# Tuning a nanobody against a Bifidobacterium glutamine N5-methyltransferase

Target sequence (possibly one domain of the enzyme): MAEIMTIKLGGRTNFVEEIPYGGGAKRSQYGWEEGMTEDQCWEAAQGWWRLEPGRAIRAKLALVLNNDSEVVAIGRIEGVVKGEDRLWLLGKQDATGYEQWLHKHVNRNRSQNPIAYFDEKRFVKPEDVTAETADIIIDDAKN

Starting nanobody: QVQLQESGGGLVQPGGSLRLSCAASGTLIEYSYMGWYRQAPGKERELVASIGSSGSTSYAESVEGRFTISRDNVKNTLYLQMNSLKPEDTAMYYCRDYRTNSWGQGTQVTVSS

The site combined a helix on the target, carrying Asp39, Gln40 and Glu43, with strands carrying Glu78, Trp88 and Leu90 through Gln93. The nanobody's CDR1 lay across both, CDR2 met Asp39, Lys92 and Gln93, and CDR3 reached toward Glu18, Lys26 and Arg27. Numbering is sequential along each chain, rather than an antibody scheme.

All structures and effects here are model predictions, untested by experiment. Each step mutated the baseline, meaning the best design so far, and was compared with it.

## Step 1: Ser56Lys and Asn101His

Lysine in place of the nanobody's Ser56, with histidine in place of Asn101, was predicted to strengthen binding. Asn101 had hydrogen-bonded to the target's Glu18 and Lys26 backbone; histidine instead rested against Arg27 and Ser28, hydrogen-bonding to the latter. Lys56, like the serine, only grazed the target's Asp39, though its charge may have suited that acidic neighbor. Neither effect was isolated, and both mutations entered the baseline.

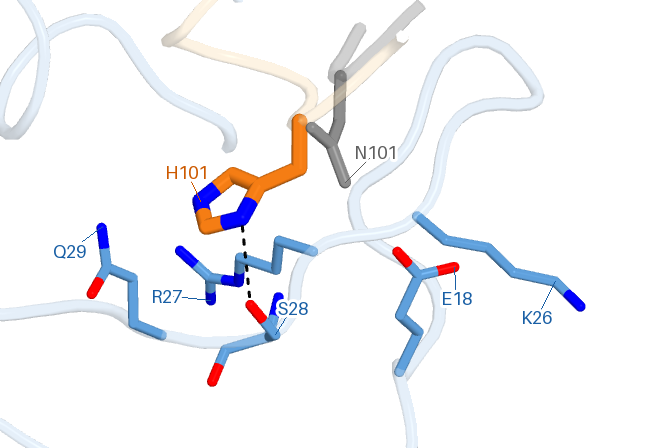
Asn101His near Glu18, Lys26, Arg27 and Ser28, with the old side chain gray, the new one orange and target residues blue. Here and below, any dashes link polar atoms that lie close in one sampled model; the text follows the consensus of the predictions, so the two can differ.

## Step 2: Tyr31Leu and Tyr98Phe

Predicted affinity decreased sharply with leucine in place of Tyr31 and phenylalanine in place of Tyr98. No reliable complex emerged. Tyr31 had hydrogen-bonded to the target's Glu78 and nestled against Trp88, Leu90, Gly91 and Lys92, whereas Tyr98 made only glancing contact. Losing Tyr31's ring and hydroxyl was therefore the likelier cause.

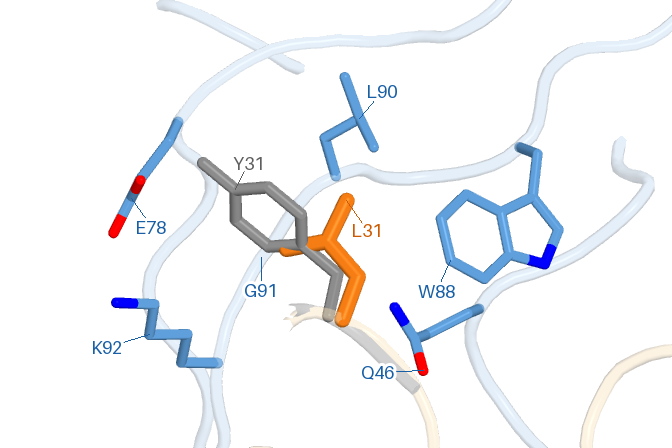
Tyr31Leu laid onto the earlier pose, near the target's Glu78, Trp88, Leu90 and Lys92.

## Step 3: Tyr31Phe and Tyr33Arg

Phenylalanine in place of Tyr31, plus arginine in place of Tyr33, was expected to hurt badly. Phe31 kept much of the packing but, lacking a hydroxyl, lost the hydrogen bond to the target's Glu78. Arg33 formed a salt bridge with Glu43 while giving up tyrosine's contacts with Asp39 and Gln40. CDR2 also lost backbone hydrogen bonds to the target, and the new charge pair apparently could not compensate.

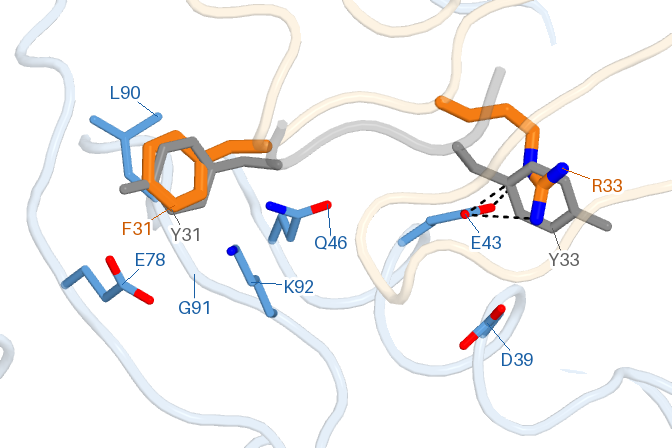
Tyr31Phe and Tyr33Arg beside the target's Asp39, Glu43, Glu78 and Lys92.

## Step 4: Tyr31Arg and Tyr98His

With arginine in place of Tyr31 and histidine in place of Tyr98, binding was predicted to weaken greatly. The nanobody could not be placed with confidence. Arginine might in principle pair with the target's Glu78, but it probably replaced the aromatic packing poorly and put positive charge near Lys92. Histidine's share was unclear.

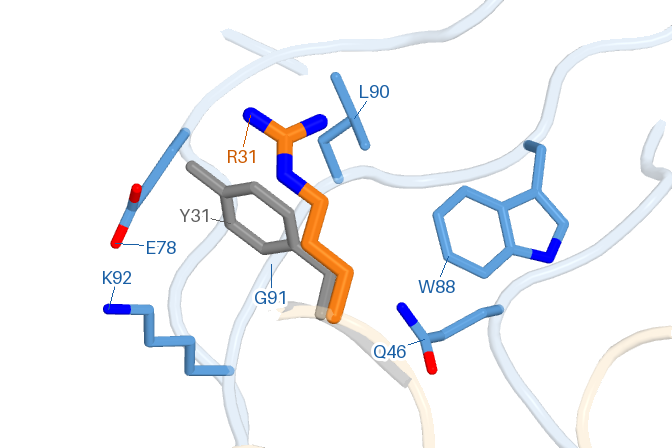
Tyr31Arg laid onto the earlier pose, near the target's Glu78, Trp88 and Lys92.

## Step 5: Tyr98Trp and Thr100Gly

Tryptophan in place of Tyr98 and glycine in place of Thr100 increased predicted affinity. Tyrosine had only brushed the target, while the larger indole lay against Met36, Gln40 and Glu43. Gly100 gave up threonine's contact with the target's Ala25, and the nanobody's Arg99 gained one with Tyr30. Broader packing, a more adaptable loop or both could explain the gain. The pair was carried forward.

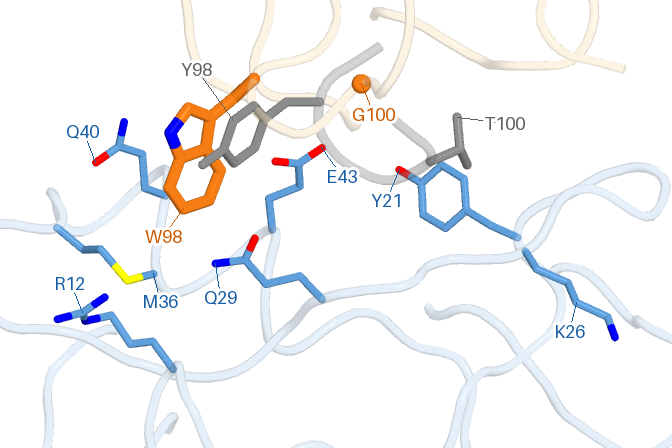
Tyr98Trp and Thr100Gly with the target's Lys26, Met36, Gln40 and Glu43.

## Step 6: Trp98Tyr and His101Asp

Tyrosine in place of Trp98, with aspartate in place of His101, left predicted affinity about level. Tyr98 lost the target's Met36 and Gln40 but made a backbone hydrogen bond to Arg27. Asp101 hydrogen-bonded to Ser28, though near the like-charged Glu18. Gains and losses may have cancelled, and tryptophan did not look indispensable. The baseline stayed.

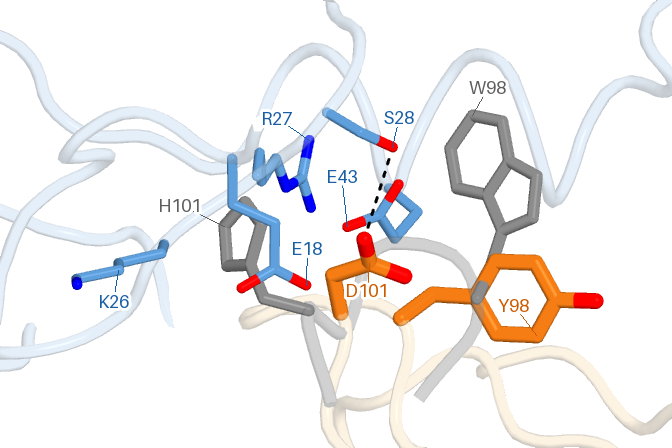
His101Asp and Trp98Tyr near the target's Glu18, Arg27, Ser28 and Glu43, with the old binder laid onto the new pose.

## Step 7: Ser54Thr and Arg99Ser

Threonine in place of Ser54 and serine in place of Arg99 were predicted to weaken binding substantially. Ser54 had hydrogen-bonded to the target's Asp39 through both side chain and backbone; threonine kept neither bond, perhaps because its extra methyl crowded the site. Ser99 traded arginine's contacts with the target's Tyr30 and Gly31 for hydrogen bonds to Tyr21 and Glu43. Either change could have been costly.

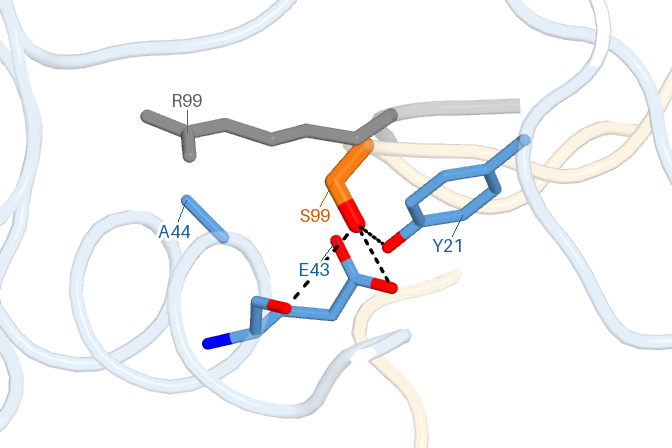
Arg99Ser near the target's Tyr21, Glu43 and Ala44, with the old binder laid onto the new pose.

## Step 8: Ser53Phe and His101Tyr

A large drop in predicted affinity followed phenylalanine in place of Ser53 and tyrosine in place of His101. The binding arrangement became uncertain. Ser53 had fitted against the target's Lys92 and hydrogen-bonded to the Gln93 backbone. A bulky ring without a hydroxyl plausibly spoiled that fit, although Tyr101 may have contributed.

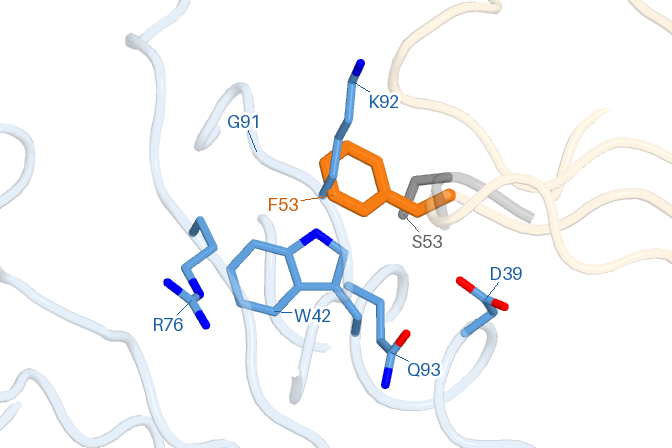
Ser53Phe laid onto the earlier pose, near the target's Asp39, Trp42, Lys92 and Gln93.

## Step 9: Tyr31Phe and Ser32Asp

Pairing phenylalanine in place of Tyr31 with aspartate in place of Ser32 was expected to hurt severely. There was no dependable structure to inspect. The pair removed the hydroxyl that bonded to the target's Glu78 and put an acid where serine had skimmed Glu43, so charge repulsion may have compounded a lost hydrogen bond.

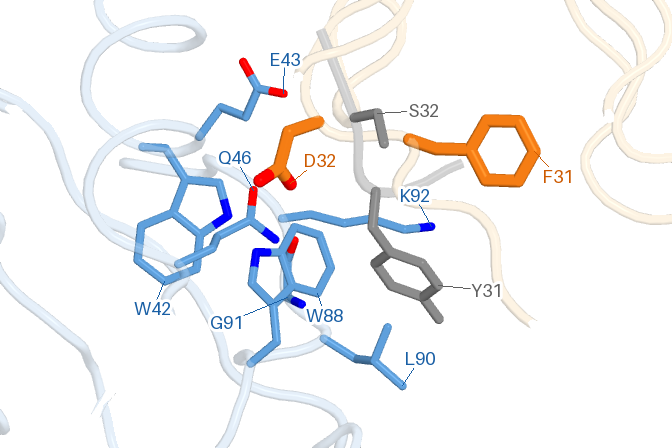
Tyr31Phe and Ser32Asp laid onto the earlier pose, near the target's Glu43, Gln46, Trp88 and Leu90.

## Step 10: Ser54Leu and Arg99Asn

Predicted affinity fell steeply with leucine in place of Ser54 and asparagine in place of Arg99. The complex was not modelled convincingly. Leucine's side chain cannot hydrogen-bond to the target's Asp39, and asparagine may have been too short to reach Tyr30 and Gly31. As in step 7, the two positions could not be separated.

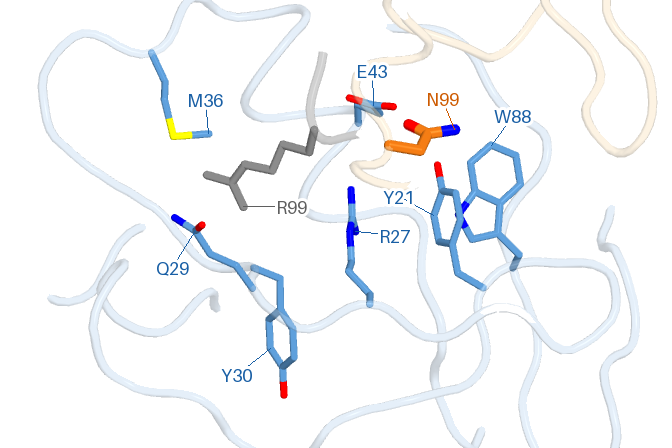
Arg99Asn laid onto the earlier pose, near the target's Arg27, Gln29, Tyr30 and Glu43.

## Step 11: Tyr31Phe and Ser54Thr

Phenylalanine in place of Tyr31 and threonine in place of Ser54 were predicted to weaken binding greatly. No trustworthy pose resulted. Both mutations look conservative, but each had earlier coincided with lost hydrogen bonding to a target carboxylate, Glu78 and Asp39 respectively. Those interactions probably depended on precisely placed hydroxyls.

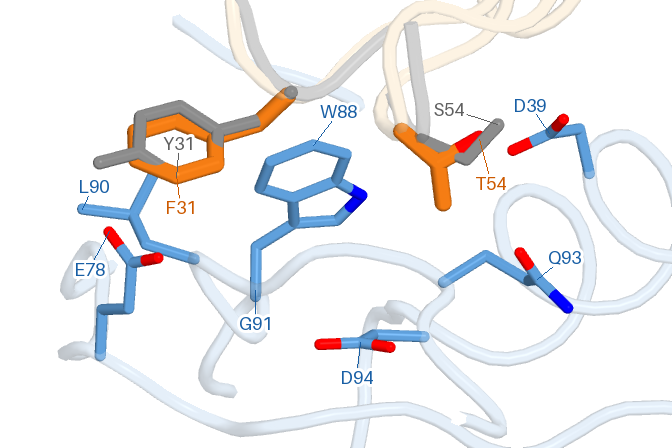
Tyr31Phe and Ser54Thr laid onto the earlier pose, near the target's Asp39, Glu78, Leu90 and Gln93.

## Step 12: Lys56Ser and His101Asp

Serine in place of Lys56 and aspartate in place of His101 made little difference to predicted affinity. Position 56 remained at the fringe of the target's Asp39, while Asp101 lost histidine's packing on Ser28 and approached Glu18. Both positions seemed fairly tolerant, and the baseline was retained.

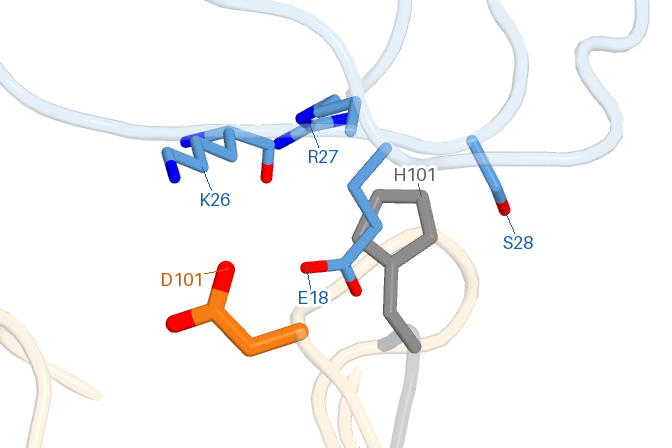
His101Asp beside the target's Glu18, Lys26, Arg27 and Ser28.

## Step 13: Tyr31Leu and Gly52Val

Leucine in place of Tyr31, this time with valine in place of Gly52, was expected to hurt heavily. The model found no secure placement. Besides removing the tyrosine that met the target's Glu78 and Trp88, the pair added a branched side chain close to Asp39, where there may have been little room.

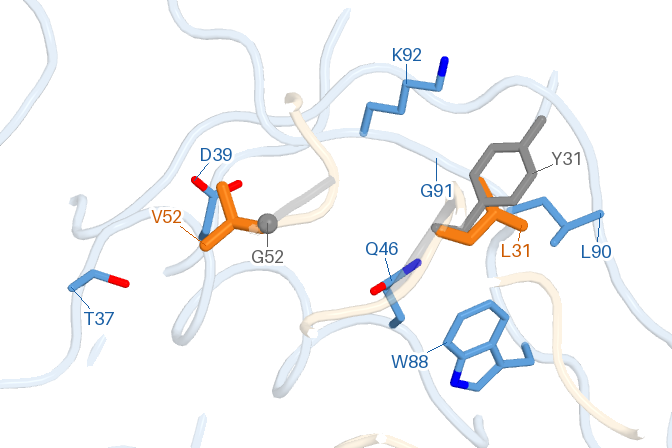
Tyr31Leu and Gly52Val laid onto the earlier pose, near the target's Asp39, Trp88, Leu90 and Lys92.

## Step 14: Lys56Tyr and His101Asp

Predicted affinity decreased with tyrosine in place of Lys56 and aspartate in place of His101. Tyr56 hardly engaged the target's Asp39, much like lysine. Asp101 hydrogen-bonded to Ser28 but sat against the acidic Glu18. Since aspartate had appeared in two neutral steps, suspicion fell on tyrosine, though its contacts offered no explanation.

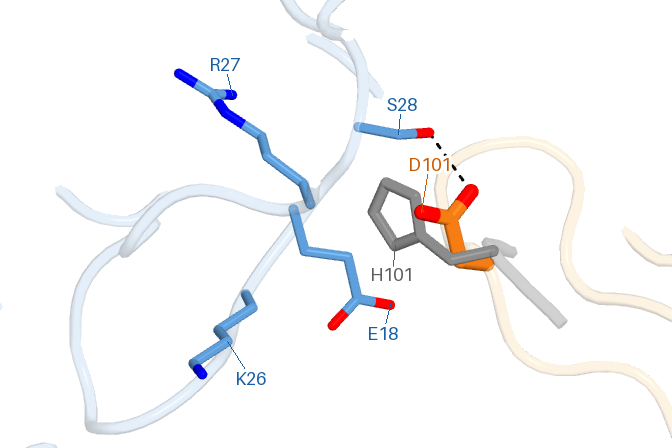
His101Asp with the target's Glu18, Lys26, Arg27 and Ser28.

## Step 15: Asp97Asn and His101Asn

Asparagine in place of both Asp97 and His101 was predicted to strengthen binding. Asp97 had sat near the target's like-charged Glu43, and the similarly sized neutral amide hydrogen-bonded to it instead. The nanobody's Trp98 and Tyr33 backbone also gained hydrogen bonds to Glu43, while Asn101 rested on Glu18. Relieved repulsion was a plausible cause, though not isolated. This became the baseline.

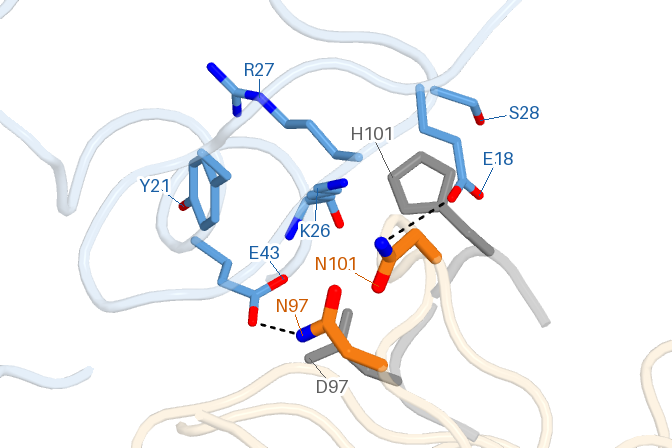
His101Asn and Asp97Asn with the target's Glu18, Ser28 and Glu43.

## Step 16: Leu28Ser and Gly52Lys

Serine in place of Leu28 and lysine in place of Gly52 decreased predicted affinity markedly. The modelled complex was unreliable. Leu28 had made only slight contact with the target's Leu90. Lysine might have complemented Asp39, but, like valine earlier, it may have been too large for the glycine's position.

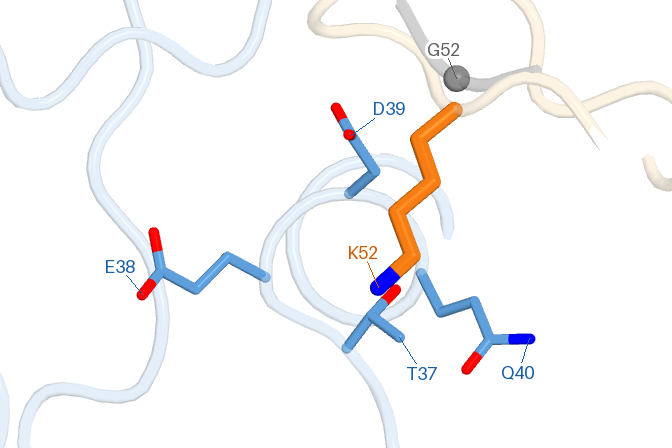
Gly52Lys laid onto the earlier pose, near the target's Thr37, Glu38, Asp39 and Gln40.

## What the predictions favor for this target

The best design came from step 15: QVQLQESGGGLVQPGGSLRLSCAASGTLIEYSYMGWYRQAPGKERELVASIGSSGKTSYAESVEGRFTISRDNVKNTLYLQMNSLKPEDTAMYYCRNWRGNSWGQGTQVTVSS

It differed from the start by Lys56, Asn97, Trp98 and Gly100, with position 101 back to asparagine. It was predicted to bind far more strongly than the start, through a confidently modelled interface.

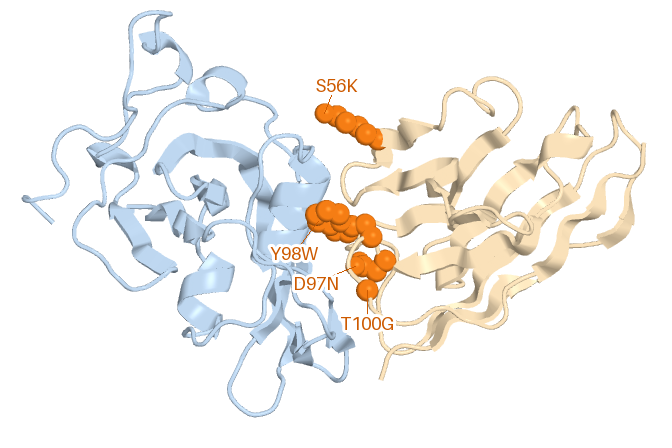
The final complex, with the target pale blue, the nanobody pale orange and side chains differing from the start as orange spheres.

Because mutations came in pairs, individual preferences remain inferences. In CDR1, the predictions favor tyrosine at 31, its ring against the target's strands and its hydroxyl available to Glu78. Every variant replacing it fared much worse. Beside it, Glu30 formed a salt bridge with the target's Lys92, and Tyr33 covered the helix.

In CDR2, they favor small residues: glycine at 52, and serines at 53 and 54 to hydrogen-bond with the target's Gln93 backbone and Asp39. In CDR3, they favor a neutral hydrogen-bond donor at 97 facing Glu43, an aromatic at 98, arginine at 99 reaching the target's Gly31 backbone, and glycine at 100. Positions 56 and 101 allowed more variety, although designs with tyrosine at either fared worse.

The main things to avoid are losing Tyr31, adding bulk at positions 52 to 54, and placing an acid next to the target's Glu43.